Side-chain edits at a nanobody interface with a Shewanella thermonuclease family protein

The starting design was a nanobody that sat against a largely helical surface of its target, a thermonuclease family protein from Shewanella, with CDR2 supplying most of the contact. Plausible as they may be, the structures and binding effects described here were all computed, not measured.

The target sequence, possibly a single domain of the protein, was: MITGAHAVDSGIITVKKVVSVYDGDTFRAILPNETKDQKIRVRGVDTPEIKGQCSYEKDAALRARDFTKSLLMNAKVIQLSDVGEEKYHRVLAKVTIDGVDLANTLISEGLGRQWKGRRESWCVPVTH

The starting nanobody was: QVQLVESGGGLVQAGGSLRLSCAASGRTSSLRQMGWFRRAPGKEREFVATIFLRTGVPFYTDSVKGRFTISRDHAKNTVSLQMNSLRPEDTAVYYCAAIGRPPFGAGPEDYDYWGQGTRVTVSA

This is the structural model for those sequences.
Amino acid sequence: MITGAHAVDSGIITVKKVVSVYDGDTFRAILPNETKDQKIRVRGVDTPEIKGQCSYEKDAALRARDFTKSLLMNAKVIQLSDVGEEKYHRVLAKVTIDGVDLANTLISEGLGRQWKGRRESWCVPVTH
Amino acid sequence: QVQLVESGGGLVQAGGSLRLSCAASGRTSSLRQMGWFRRAPGKEREFVATIFLRTGVPFYTDSVKGRFTISRDHAKNTVSLQMNSLRPEDTAVYYCAAIGRPPFGAGPEDYDYWGQGTRVTVSA
């Protein structure tokens, strides 16, 4: 009988290897029992886009990407939960790095915003 | 509410090293980032390095990557800047700065607290 399968059925997947980091909320990783990498979209957060509409968004995107990359590459354990699929063959998941939620970390540090179902502009006027 | 005190500045020959320290005191639990800016004579203040205090993730301006290392001592609310392979163009007053509310950026306008500065002079 497959007793290990019941532990996997808890909906938690431990990432085998991080392959690359595209931006603050998207990276590629090899998951257990797979030989090819999967594109992982971090559930619940939106980060600036690398090909953003303004210089502020582009700079913020590189900062968010490098932040996420640093956390992922230095992590001991990366876990996916609440796993689903999106368009474009992405795995949509809650991402936990050494027990800490990545989306919440990005939001608390101002590198991302809570995802509300649509993308909001990262290009705002200076208020001073 | 937060006081920043720099130390470690001085005179050094090109190619040499210095280590700057910044100690934070007061209401430090709200601090999110600490870092370093510098101002050379006749120039505007420029970003050098910052570190996210909770995660330890560092960021550097391009001209110092590979030569400067920012680090934190989480227990002591202290941030250090190890400066190696110093060049005459690194001559400046170096300021410790910290973000105590959640402004999200790397420019000087995003930093709430500033030290008095410590002078670094790199002779040819």
């Amino acid at each position: 009988m497959i007793t290990g399968a019941h532990a996997v059925d808890s909906g938690i997947i431990t990432v085998k290897k991080v392959v690359s980091v595209y931006d603050g909320d998207t990276f590629r990783a090899i998951l257990p029992n797979e030989t090819k990498d999967q594109k992982i979209r971090v559930r619940g957060v939106d980060t600036p886009e690398i090909k953003g509409q303004c210089s502020y968004e582009k700079d913020a995107a590189l900062r968010a990407r490098d932040f996420t990359k640093s956390l992922l590459m230095n992590a001991k354990v990366i876990q996916l939960s609440d796993v689903g699929e999106e368009k474009y063959h992405r795995v949509l998941a809650k991402v936990t790095i050494d027990g800490v939620d990545l989306a919440n970390t990005l939001i608390s540090e101002g590198l991302g915003r809570q995802w509300k179902g649509r993308r909001e502009s990262w290009c705002v006027p200076v208020t001073h | 509410q937060v006081q920043l005190v720099e130390s470690g500045g001085g005179l050094v020959q090109a190619g040499g090293s210095l280590r700057l320290s910044c100690a934070a005191s007061g209401r430090t639990s709200s601090l999110r980032q600490m870092g370093w800016f510098r101002r050379a004579p006749g120039k505007e203040r420029e970003f050098v390095a910052t570190i996210f205090l909770r995660t330890g993730v560092p960021f550097y301006t391009d001209s110092v990557k590979g030569r400067f290392t920012i680090s934190r001592d989480h227990a002591k609310n202290t941030v250090s800047l190890q400066m190696n392979s110093l060049r005459p163009e690194d001559t400046a007053v170096y300021y410790c700065a910290a973000i105590g509310r959640p402004p999200f950026g790397a420019g000087p306008e995003d930093y709430d607290y500033w030290g008095q500065g410590t002078r670094v002079t790199v002779s040819a």

Residues are numbered sequentially along each chain, not by an antibody scheme. In CDR2, F52, T55, V57 and F59 gathered around target F67. Binder R32 in CDR1 hydrogen-bonded to the backbone of target S108, and F104 in CDR3 rested on target G110.

The first mutant, F52I/R54S, came out far behind the starting design in the prediction. Binder F52 had lain against target F67, E109 and L111, whereas R54 had only grazed T105, S108 and E109. The mutant could not be placed reliably. Loss of the aromatic ring from a hydrophobic patch was a likely cause, although the edits were not separated.

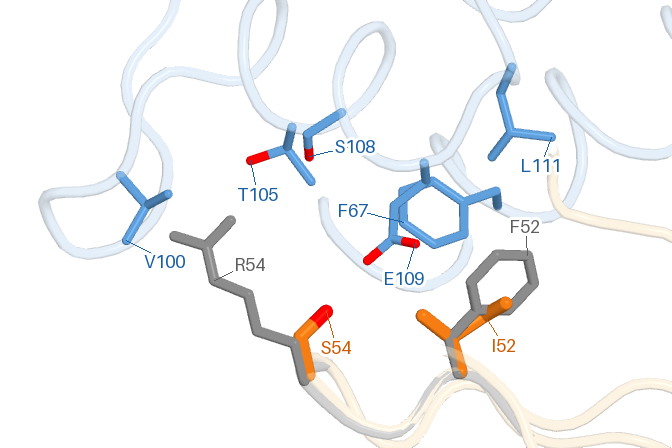
F52I/R54S overlaid on the earlier pose near target F67, S108, E109 and L111, with old side chains gray, new ones orange and target residues blue. Each close-up shows one of several predicted models, with close polar atoms joined by dashes; the discussion ignores those that don't recur across predictions.

With V57T/F104H, predicted binding was greatly reduced. Binder V57 had touched target F67, S70 and L71, and F104 had covered G110. Both replacements were more polar, which may have spoiled this packing, but no dependable pose emerged to show how.

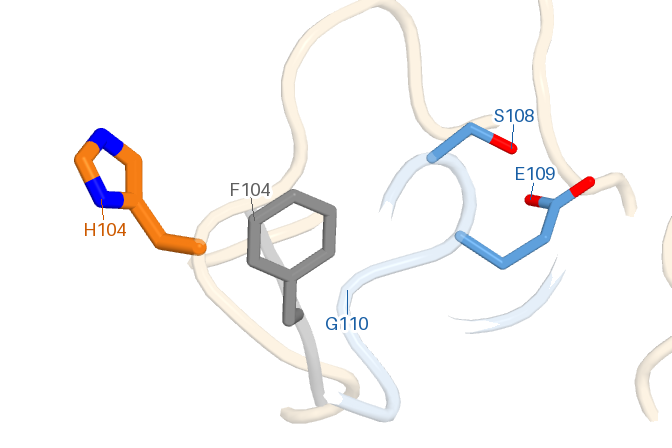
F104H overlaid on the earlier pose, beside target S108, E109 and G110.

F59E made the modelled interaction weaker. The binder's ring had leaned on target R63, D66 and F67, and the mutant's position was uncertain. Glutamate might in principle pair with R63, but it removed a broad packing surface and may have been repelled by D66.

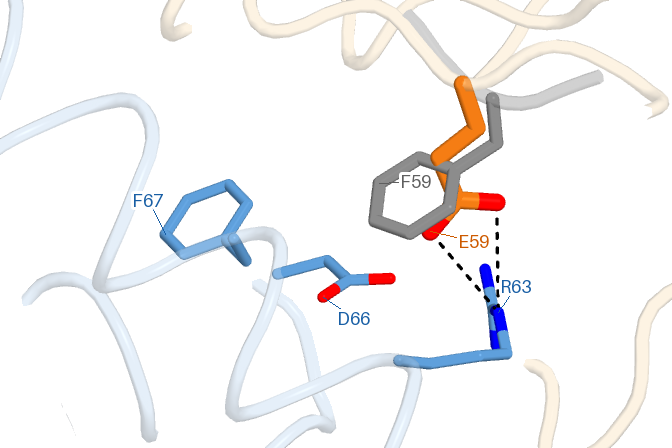
F59E with target R63, D66 and F67.

R32K/R54L was expected to reduce affinity sharply, and it yielded no trustworthy pose. Lysine kept the charge of binder R32 but may not have reproduced its hydrogen bond to target S108, while leucine removed a positive charge near target E109. Either edit could have been responsible.

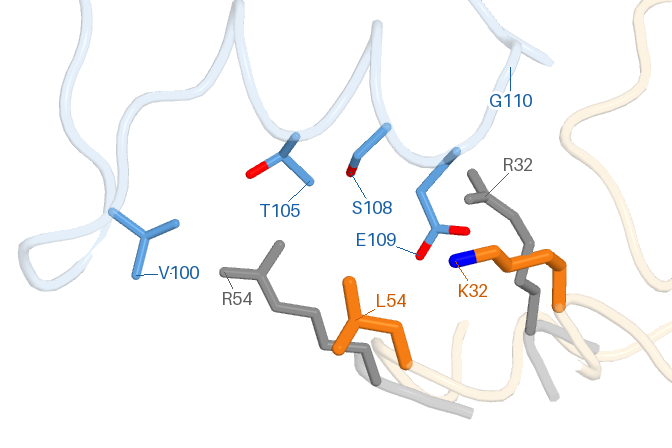
R32K/R54L with target T105, S108, E109 and G110.

G100A/P103G improved predicted binding and became the running best. Neither binder position had made a persistent contact, and A100 still made none, but G103 formed a hydrogen bond between its backbone and that of target E109. Binder R101 also reached target H128, and F104 gained packing against P48 and a backbone hydrogen bond to R63. Replacing rigid proline, which lacks an amide hydrogen, plausibly let the loop settle differently, though a contribution from A100 could not be excluded.

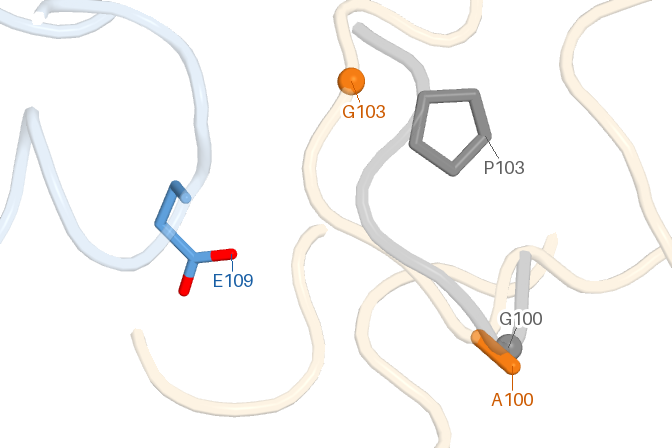
G100A/P103G near target E109, with the old binder overlaid on the new pose.

The modelled interaction weakened with R32P/F104T. Binder P32 lost the hydrogen bond to target S108 and merely brushed E109. Binder F104 had occupied a pocket of target P48, Y56, A60, R63, L111 and W122; threonine kept the packing with A60 and L111 and hydrogen-bonded to Y56. The backbone bond from binder G103 also disappeared. Gains elsewhere, including a salt bridge from binder R54 to target E109, apparently did not compensate.

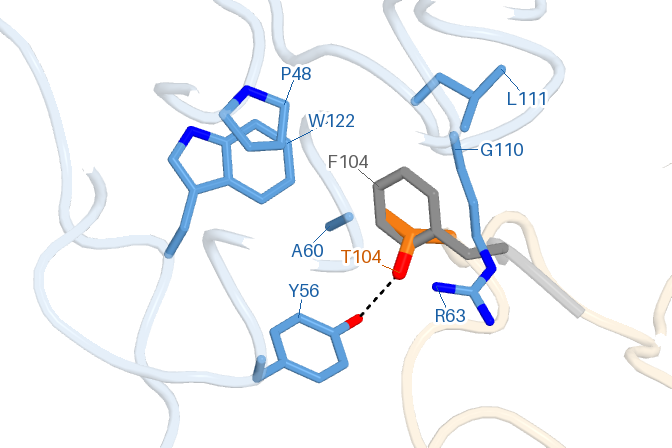
F104T among target P48, Y56, A60, R63, L111 and W122.

F104V came out ahead in the prediction and was carried forward. Valine stayed against target Y56, A60, R63 and L111, giving up P48, W122 and this position's backbone bond to R63. Those losses did not themselves explain the gain; perhaps a compact hydrophobic side chain fitted with less strain on the loop.

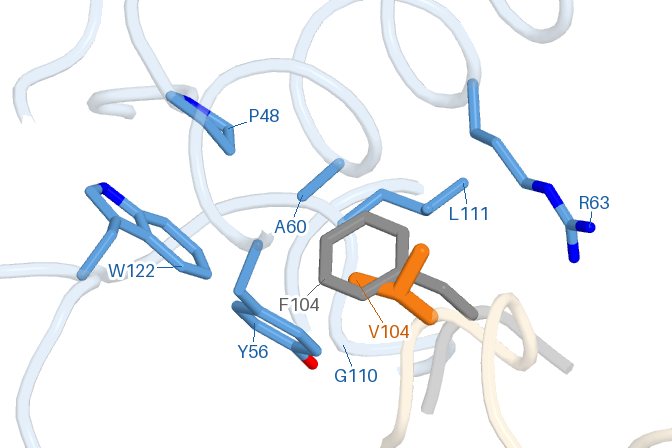
F104V among target P48, Y56, A60, R63, L111 and W122.

Predicted binding was reduced by G105N. In the running best, the backbone of binder G105 hydrogen-bonded to target R63, whereas asparagine lay against Y56 instead. Binder R54 gained polar contacts with target S108 and E109, but the glycine's bond, or the backbone shape it allowed, seemed to matter more.

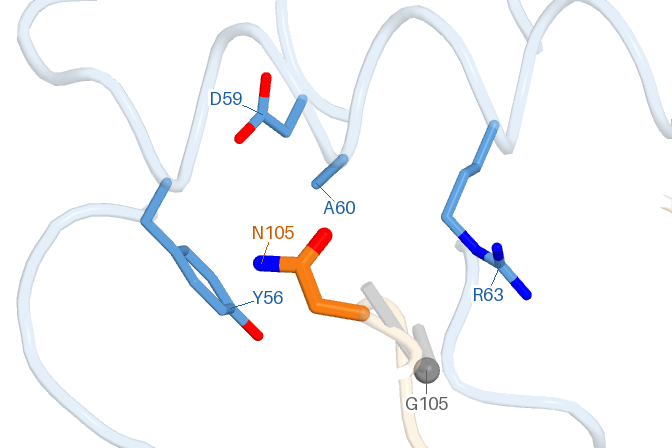
G105N with target Y56, D59, A60 and R63.

F59H left predicted binding essentially unchanged and was not retained. Histidine still rested on target R63 and hydrogen-bonded to D66, but no longer packed against F67. Binder A106 gained contact with target Y56, D59 and R63 as V104 lost Y56. A polar ring thus appeared to be a fair trade where glutamate, in an earlier background, had not been.

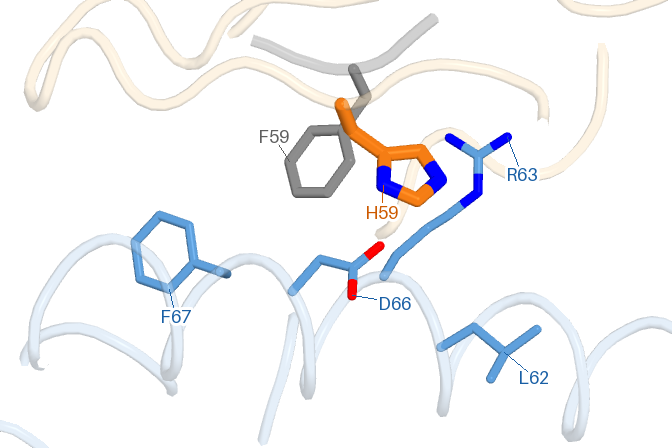
F59H with target L62, R63, D66 and F67.

R101F finished about level in the prediction, so the running best stood. Binder R101 had only skimmed target V126 and H128, while phenylalanine settled against H128. Binder D110 also met target Y56, but the backbone bond between binder G103 and target E109 was lost, possibly cancelling these gains.

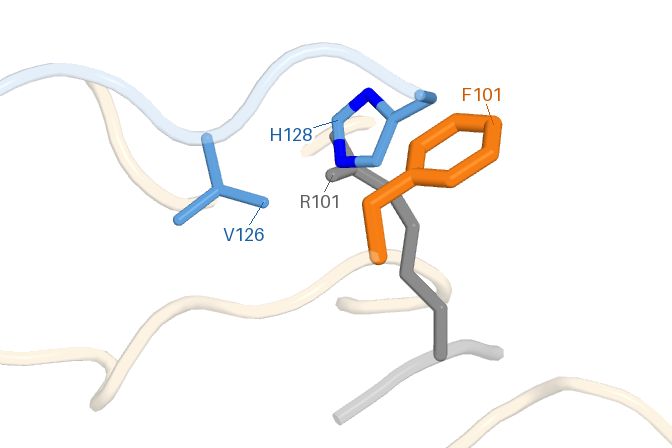
R101F beside target V126 and H128.

V57I was expected to enhance affinity and joined the running best. By this stage binder V57 touched only target F67 and S70; isoleucine, longer by one carbon, also reached L71, which binder T55 relinquished. Fuller coverage of this hydrophobic helix face was a reasonable explanation. In addition, binder R101 gained a hydrogen bond to target H128, and D110 came against target Y56.

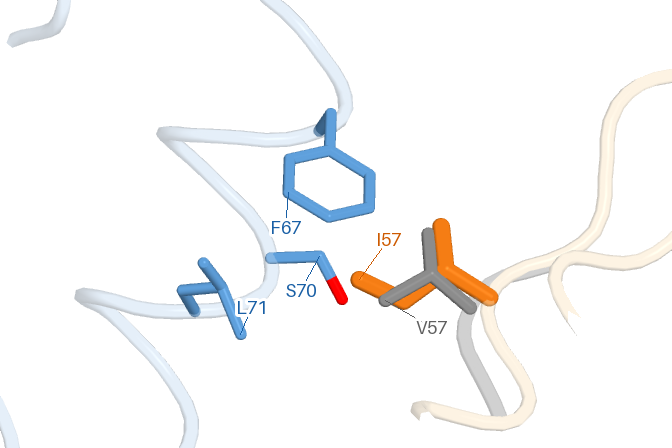
V57I with target F67, S70 and L71.

The reversion V104F made the modelled interaction much weaker. The ring recovered target P48 and W122, and the backbone bond to R63 returned, but binder G103 lost its bond to target E109. That bond had coexisted with F104 earlier, so the two were not strictly incompatible. Still, both direct comparisons favored valine, suggesting that extra bulk here came at a cost to the loop.

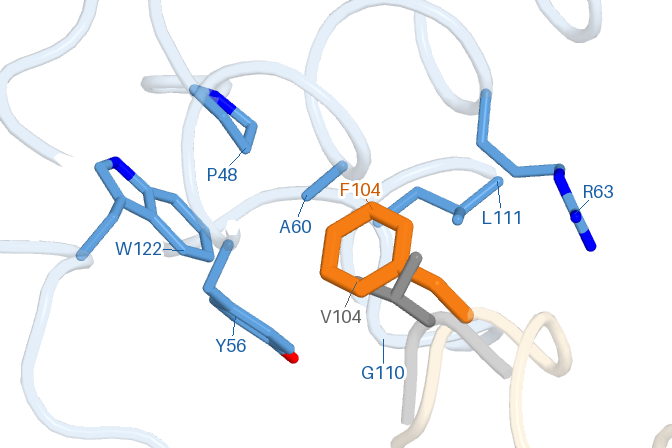
V104F among target P48, Y56, A60, R63, L111 and W122.

F52L/A106G fell far behind in the prediction, with no well-defined binding position. It removed both the binder's ring against target F67, E109 and L111 and its methyl group against Y56 and R63. The result echoed the earlier aliphatic replacement of F52, but again a second edit obscured the cause.

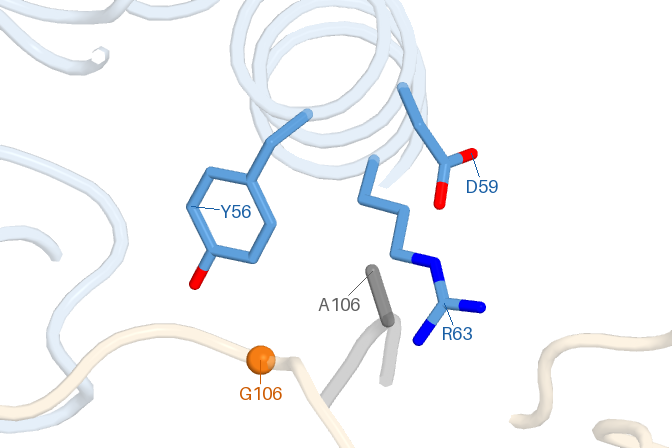
A106G overlaid on the earlier pose, near target Y56, D59 and R63.

Restoring proline through G103P greatly reduced predicted binding. The backbone bond to target E109 gave way to a glancing contact with G110, and binder R32 and R101 lost their hydrogen bonds to the target. New contacts from binder Q33 and P102 to target E109 evidently did not make up for this. Because A100 remained, this mutant isolated the value of glycine over proline.

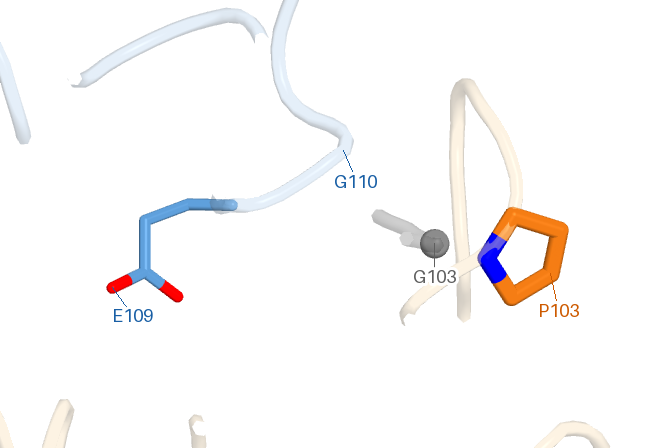
G103P beside target E109 and G110.

A large drop in affinity was expected for R101N/A106Y. Binder N101 made no lasting contact where arginine had bonded to target H128, and Y106 kept target R63 but lost Y56. Binder G103 also lost its backbone bond, and V104 its contact with Y56. The bulky tyrosine may have displaced CDR3, although its effect could not be separated from that of R101N.

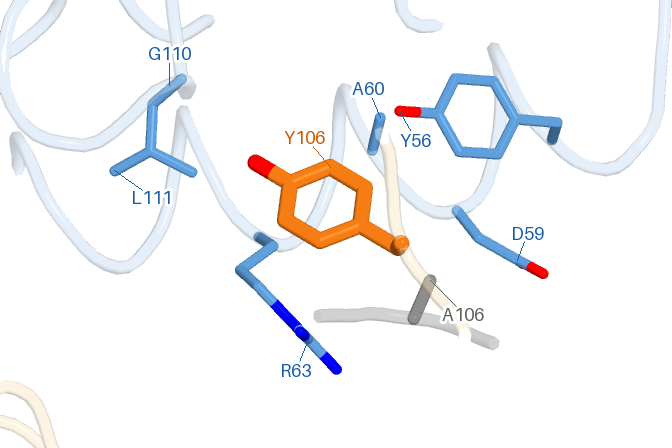
A106Y with target Y56, D59, A60 and R63.

The best design overall carried V57I/G100A/P103G/F104V. It had a confidently modelled interface and came out far ahead of the start in the prediction.

Its sequence was: QVQLVESGGGLVQAGGSLRLSCAASGRTSSLRQMGWFRRAPGKEREFVATIFLRTGIPFYTDSVKGRFTISRDHAKNTVSLQMNSLRPEDTAVYYCAAIARPGVGAGPEDYDYWGQGTRVTVSA

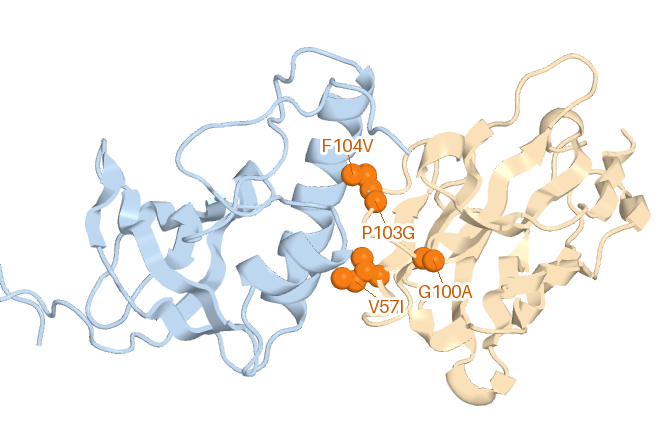
The final complex, with the target pale blue, the binder pale orange and side chains that differ from the start as orange spheres.

Taken together, the predictions favored a binder that covered target F67 and its neighbors with hydrophobic CDR2 side chains: isoleucine at 57 to reach L71, a ring at 59 (phenylalanine or histidine, but not an acidic side chain), and probably phenylalanine at 52. In CDR3 they favored small residues, with glycines at 103 and 105 for backbone hydrogen bonds to target E109 and R63, and valine at 104 against Y56, A60, R63 and L111. Binder F47 and D110 added contacts with target R63 and Y56, respectively, but were never varied. Binder R32 and A106 seemed worth keeping, though, like F52, they were changed only alongside other edits, while position 101 accepted arginine or phenylalanine beside target H128. The clearest things to avoid in CDR3 were proline at 103, phenylalanine at 104 and asparagine at 105, each of which brought new contacts yet reduced predicted binding.